# A helical minibinder against the regulator BetI

The target was BetI, a helix-turn-helix transcriptional regulator from Alphaproteobacteria.

Target sequence: MGRPSLKDQRRLDLIRACIQSIHEDGPEGASLARIAGRANLTAGIVGHYFADKAELMEATMRFLGRELGRETAQRLSAAATPRERVLAVIDANLSPEQFRPDTSAVWLAFWGRVNHSPRLGHLQRINTARLHSNLRHALRQALPGQDDAVRRITLGLSTLIDGLWLRAALDNGGIDPAETRALAAHYLSTALREAEAEERPAVAQERAPNSDRESVHD

Starting binder sequence: MNKVFEEAKKIIEEYLKENPKSEKAKHYLEIALFAIKYEDEFSEEEIKYPEKTLKEDAKELEEDKKK

Computed backbone of the complex, before any changes:
């Protein structure tokens, strides 16, 4: 036995208690004493698992990032087409699980702290790298040989995902969480169609005669 | 140690020796270095995707040499 199962259980209980406390007490009100109490532990016992609140916060963010990464991988493995793989990344990042009030509260608190904590800054870079890696892989399959389009769409879509999540997670942020995936999917469809048109210049395309077609301008 | 991550890093580093101002290659190297440093952050279910992406990053740079 390399490590005790009880210790891992206690760490996870404290992480869950941290999530709950940030949601219910706010990030400033989530003291070690309140977090310990929610896990049926004393603040002194918490010190056996985490040196301070900052370390517990780091462990909490690492846990949420890993859960999102695992869910994304599961959705990717179930996708059958390149477009479905891009949608799998969108769906994981904008899933109902990511809009749970407790999960959202922790992500919002995290973003408010990343610029003042090198350890949280590293976690944010890992989260960004996961998202870009998954998108770039899926988009390369959708757009073979179009490296510039893949890079552009990866950046645009990853940015849009984060912005949609942020606006939908805020009370009165102007976007219903249920609408976020459709908006990202619409962006994806538009970006893929534009990249496809750039690959096939209009001069090389032979048009079939079609009396139903309209060439109305303005 | 993840052998796929290390191989991708080596290819990217060789490209940078000949193309030291390539911002794309610098970005890919940063991603490879993070993947190596934090490989334990990836689950068994997840790890195959950063492996694929880093291989593809390295392959893209090798194809850029031919252009």
């Amino acid at each position: 036995m390399g490590r005790p199962s009880l210790k891992d259980q206690r760490r996870l209980d404290l992480i869950r208690a941290c999530i709950q406390s940030i949601h219910e007490d706010g990030p400033e009100g989530a003291s070690l004493a309140r977090i310990a109490g929610r896990a049926n532990l004393t603040a002194g016992i918490v010190g056996h698992y985490f040196a301070d609140k900052a370390e517990l916060m780091e462990a909490t963010m690492r846990f949420l990032g890993r859960e999102l990464g695992r869910e994304t991988a599961q959705r990717l493995s179930a996708a059958a087409t390149p477009r479905e793989r891009v949608l799998a990344v969108i769906d994981a990042n904008l899933s109902p699980e990511q809009f749970r009030p407790d999960t959202s509260a922790v992500w919002l608190a995290f973003w408010g702290r990343v610029n003042h904590s090198p350890r949280l800054g590293h976690l944010q870079r890992i989260n960004t790298a996961r998202l870009h890696s998954n998108l770039r892989h899926a988009l390369r399959q959708a757009l073979p040989g179009q490296d510039d389009a893949v890079r552009r769409i990866t950046l645009g879509l990853s940015t849009l995902i984060d912005g949609l999540w942020l606006r939908a997670a805020l009370d009165n942020g102007g976007i219903d969480p249920a609408e976020t995936r459709a908006l990202a999917a619409h962006y994806l469809s538009t970006a893929l169609r534009e990249a496809e048109a750039e690959e096939r210049p209009a001069v090389a395309q032979e048009r079939a005669p079609n009396s139903d077609r309209e060439s109305v301008h303005d | 140690m993840n052998k796929v991550f290390e191989e991708a890093k080596k290819i990217i580093e060789e490209y940078l020796k000949e193309n030291p101002k390539s911002e794309k290659a610098k970005h890919y190297l940063e991603i490879a270095l993070f993947a190596i440093k934090y490989e334990d952050e990836f689950s068994e279910e997840e790890i195959k995707y950063p492996e694929k992406t880093l291989k593809e990053d390295a392959k893209e740079l090798e194809e850029d040499k031919k252009k």

The site lay mainly on two helical stretches of BetI, from R62 to S77 and from R125 to Q141. It was rich in arginine, with nonpolar residues such as A73, L76, I126 and A129 among the charges. The 67-residue binder faced it with its second and third helices and the loop between them. All structures and outcomes described here were computed from models of the interface, and none was measured.

## The second and third helices

Round 1 changed K to N at position 48 in the binder's third helix, where the lysine only grazed target S77. The variant was a poorer predicted binder than the starting design, which remained the baseline. It could not be placed reliably on the target, and so faint a contact hardly explained the loss.

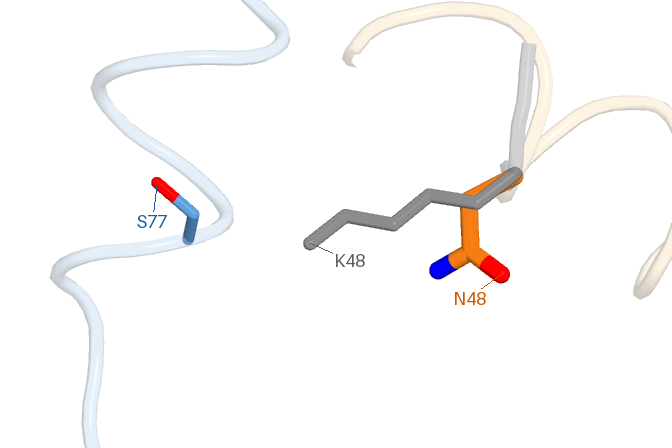
K to N at position 48 beside target S77, with the old side chain gray, the new one orange and the target blue. The close-ups each come from a single predicted structure, whose polar contacts are dashed; only those that persist from model to model count as bonds in the text.

Round 2 changed Y to N at position 28, a second-helix residue that lay against target R136. The modelled interaction got weaker. No dependable binding geometry emerged, but asparagine probably offered the arginine too little surface to replace an aromatic ring.

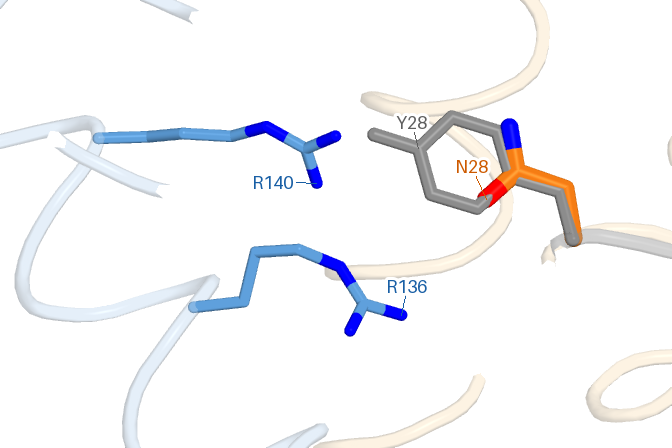
Y to N at position 28, overlaid on the baseline pose, with target R136 and R140.

Round 3 combined two third-helix mutations, E to Y at position 45 and D to A at position 57. E45 had brushed target R70, A73 and Q74, while D57 formed salt bridges with target R136 and R140. The pair was predicted to be severely damaging and left the binder's placement uncertain. Losing the salt bridges was a plausible cause, although the two effects could not be separated.

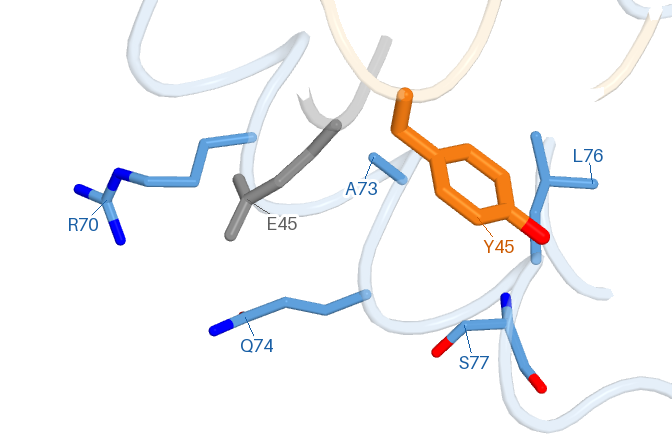
E to Y at position 45, with target R70, A73, Q74, L76 and S77.

Round 4 changed E to R at position 60, farther along that helix. The glutamate paired with target R140 but also sat against the like-charged target D147. Predicted affinity was much lower, and no reliable pose was found. In this baseline, repulsion from R140 may have outweighed any relief near D147.

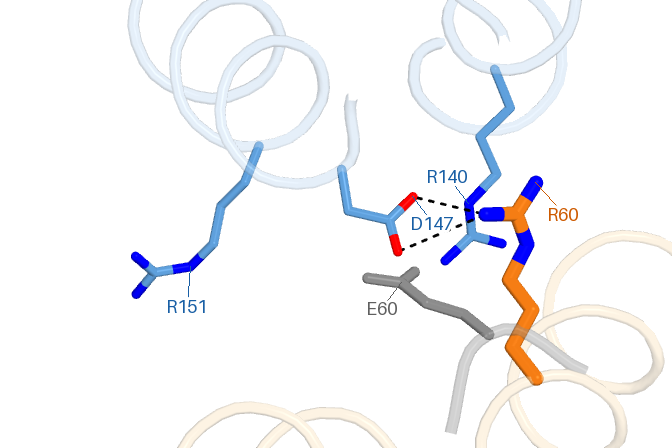
E to R at position 60, with target R140, D147 and R151.

## Around the connecting loop

Round 5 changed Y to D at position 49, early in the third helix. The tyrosine nestled against target A73, L76 and H137 and hydrogen-bonded to the backbone of S77. The modelled interaction got far weaker, with no well-defined complex. A short, charged aspartate presumably could neither cover that patch nor reach the backbone.

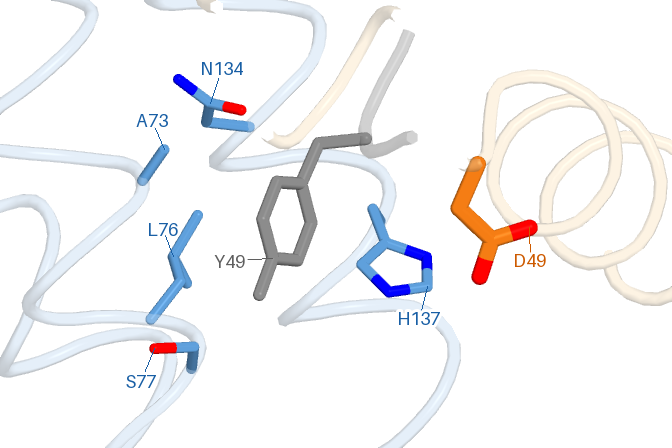
Y to D at position 49, overlaid on the baseline pose, with target A73, L76, S77 and H137.

Round 6 changed F to Y at position 42, a loop residue resting on target R130. This mutation was predicted to be highly damaging. The added hydroxyl may have lacked room or a polar partner, but without a trustworthy pose the cause stayed unclear.

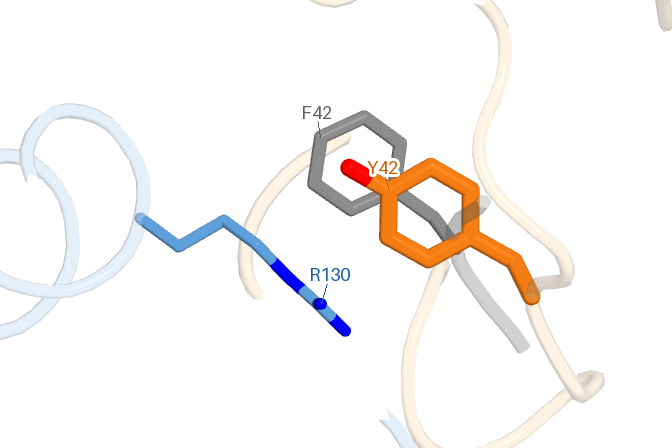
F to Y at position 42, with target R130.

## Along the target helix from R125 to Q141

Round 7 changed I to F at position 31 in the second helix, where isoleucine made only glancing contact with target R136. The variant was a far better predicted binder and became the baseline. F31 lay against target A129 and S133, while binder T53 lost its packing with R136. The larger ring likely filled space above these small target residues that isoleucine had left open.

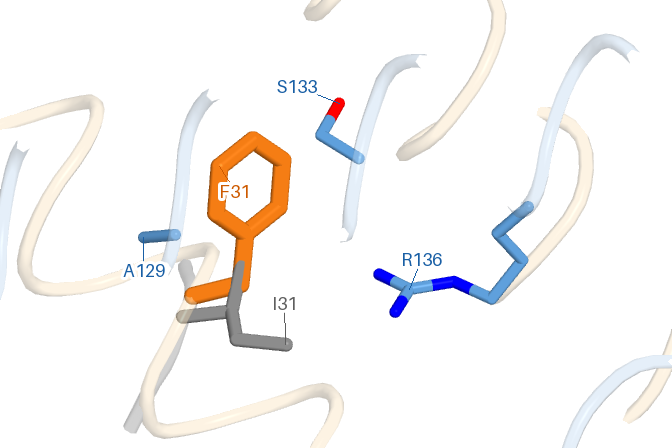
I to F at position 31, with target A129, S133 and R136.

Round 8 changed T to W at position 53 in the third helix. The threonine touched target S133 and hydrogen-bonded to both its side chain and its backbone. Predicted affinity was lower. W53 leaned on target H137 instead, and despite some new contacts elsewhere, binder F31 and E46 lost their packing with target A129 and A73, respectively. The bulky indole may have disturbed the fit of its neighbours.

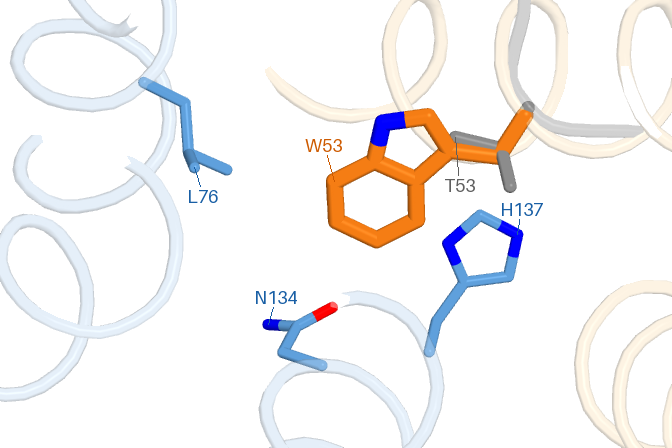
T to W at position 53, with the baseline overlaid on the new pose, near target L76, N134 and H137.

Round 9 paired F to N at position 31 with E to W at position 41. F31 covered target A129 and S133, while E41, at the end of the second helix, formed salt bridges with target R62 and R66 and a backbone hydrogen bond to R130. The variant was a much poorer predicted binder, with no convincing placement. The loss of the ring, the replacement of the acid or both could have been responsible.

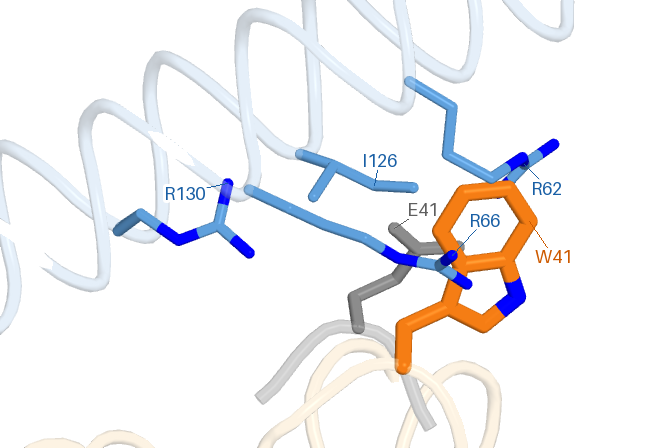
E to W at position 41, overlaid on the baseline pose, with target R62, R66, I126 and R130.

Round 10 changed D to L at position 57, replacing the acid that bridged target R136 and R140. The modelled interaction got much weaker. L57 found no lasting partner, the binder shifted, and its K24 and Y28 lost target contacts. Together with round 3, this suggested that a nonpolar side chain was a poor substitute for a carboxylate beside these arginines.

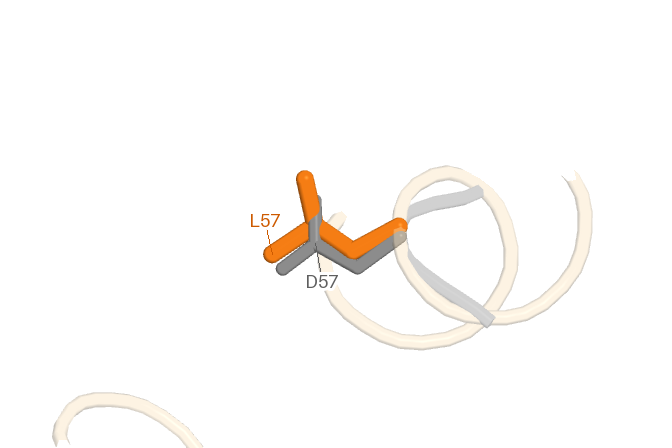
D to L at position 57, with the baseline overlaid on the new pose.

Round 11 combined T to V at position 53 with E to R at position 60. T53 hydrogen-bonded to target S133, and E60 by now paired with target R140 and R151, still close to D147. Predicted affinity was much higher, and both mutations joined F31 in the baseline.

The binder settled differently, with V53 against target H137 and R60 just reaching target Q141. Binder H27 engaged target R140 and D147, while binder Y28 released R136 and R140. Arginine at position 60 had been damaging in round 4, so its effect may have depended on V53, F31 or the altered pose. Neither new mutation could be credited alone.

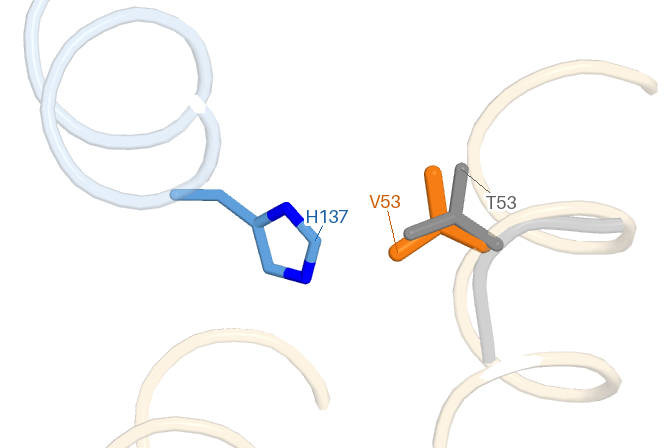
T to V at position 53, with the baseline overlaid on the new pose, beside target H137.

## The patch at target A129, R130 and S133

Round 12 changed F to Q at position 34 in the second helix, whose ring lay across target A129, R130 and S133. The mutation was predicted to be strongly damaging, and the pose became uncertain. A flexible, polar glutamine probably could not reproduce the ring's broad contact.

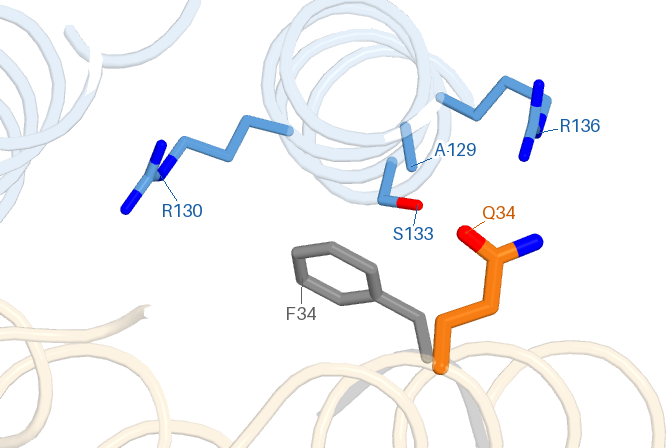
F to Q at position 34, overlaid on the baseline pose, with target A129, R130, S133 and R136.

Round 13 changed F to N at position 34, removing the ring from the same three target residues. Predicted affinity was again far lower, with no reliable complex. The shorter amide likely left the patch uncovered too.

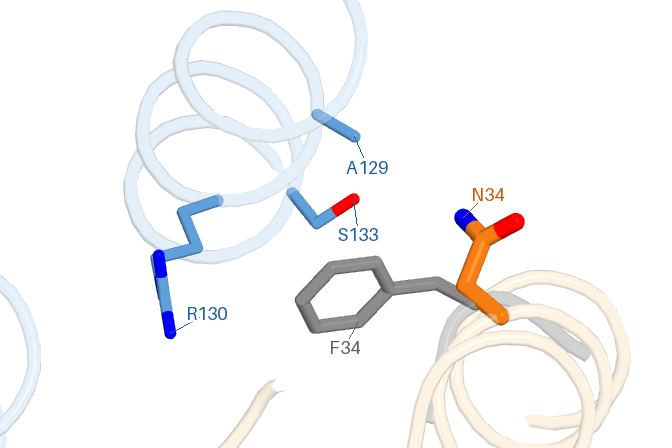
F to N at position 34, overlaid on the baseline pose, with target A129, R130 and S133.

Round 14 changed F to L at position 34, presenting an aliphatic side chain to that patch. This variant was also a much poorer predicted binder. L34 merely skimmed target A129, and as the binder moved, its H27 exchanged target R140 and D147 for H137. Hydrophobicity alone seemed insufficient, and all three replacements pointed to a need for phenylalanine's size and flat face.

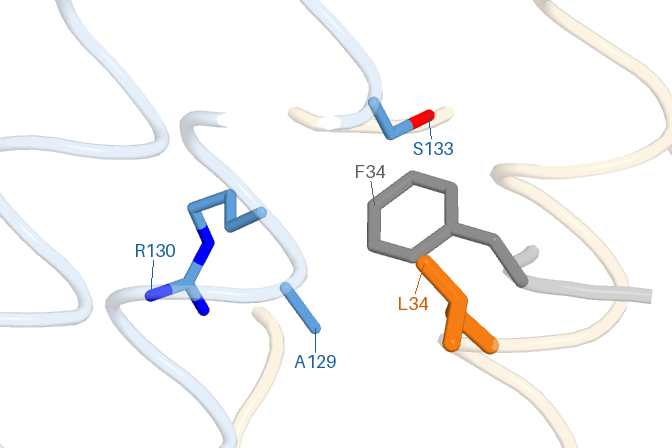
F to L at position 34, with target A129, R130 and S133.

## The third helix and the adjoining loop

Round 15 changed P to Y at position 50, where the third-helix proline had no persistent contact with the target. The mutation was predicted to be advantageous and entered the baseline. Y50 both rested against target N134 and hydrogen-bonded to it. Nearby contacts rearranged, with binder F42 gaining target R130 and binder E41 losing its salt bridge to target R66. The gain probably reflected the new contact with N134, and perhaps also the removal of a proline from a helix.

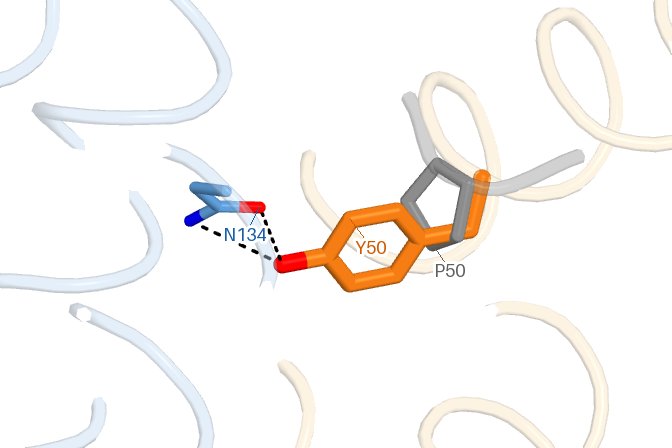
P to Y at position 50, with target N134.

Round 16 combined S to E at position 43 with V to N at position 53. S43, in the loop, lay against target R66 and R70, and V53 against target H137. The pair was predicted to be tolerated, leaving modelled affinity about the same, and was not carried forward. E43 formed salt bridges with both arginines and N53 stayed on H137, but binder F42 lost target R130. Gains and losses may have cancelled, or the new salt bridges may have added little.

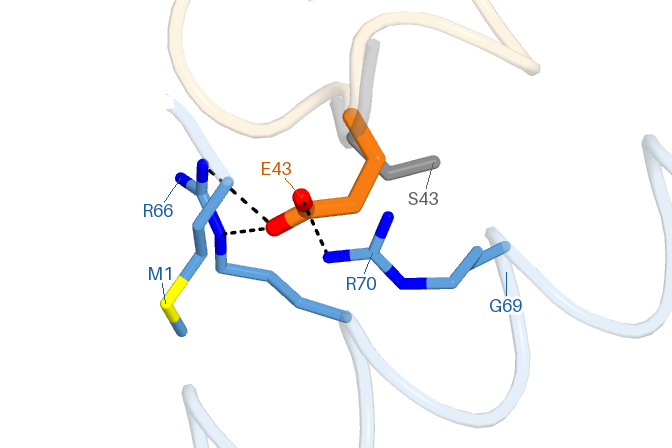
S to E at position 43, with target R66, G69 and R70.

## The interface as a whole

The best design was that of round 15, a far better predicted binder than the start. It carried I to F at position 31, P to Y at position 50, T to V at position 53 and E to R at position 60.

Final binder sequence: MNKVFEEAKKIIEEYLKENPKSEKAKHYLEFALFAIKYEDEFSEEEIKYYEKVLKEDAKRLEEDKKK

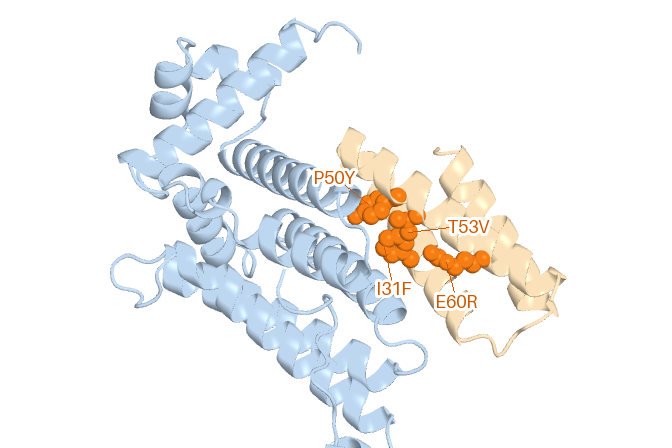
The final complex, with the target pale blue, the binder pale orange and the side chains that differ from the start as orange spheres.

Against this arginine-rich site, the predictions favored aromatic side chains over the small and uncharged residues between the charges. These were binder F31 and F34 around target S133, binder Y49 at target L76 and S77, and binder Y50 at target N134. They also favored phenylalanine over tyrosine at position 42 and, in the starting pose, tyrosine over asparagine at position 28.

Acids complemented this packing. Binder E30, E41 and E46 paired with target arginines in the final model, although none was tested alone. Aspartate was preferred at position 57, where it ended up hydrogen-bonded to target H137. Position 53 appeared to suit a compact side chain, and arginine at position 60 was favored only in the company of F31 and V53.

The predictions argued against smaller or polar replacements for F34, aspartate at position 49, tryptophan at position 53 and a nonpolar residue at position 57.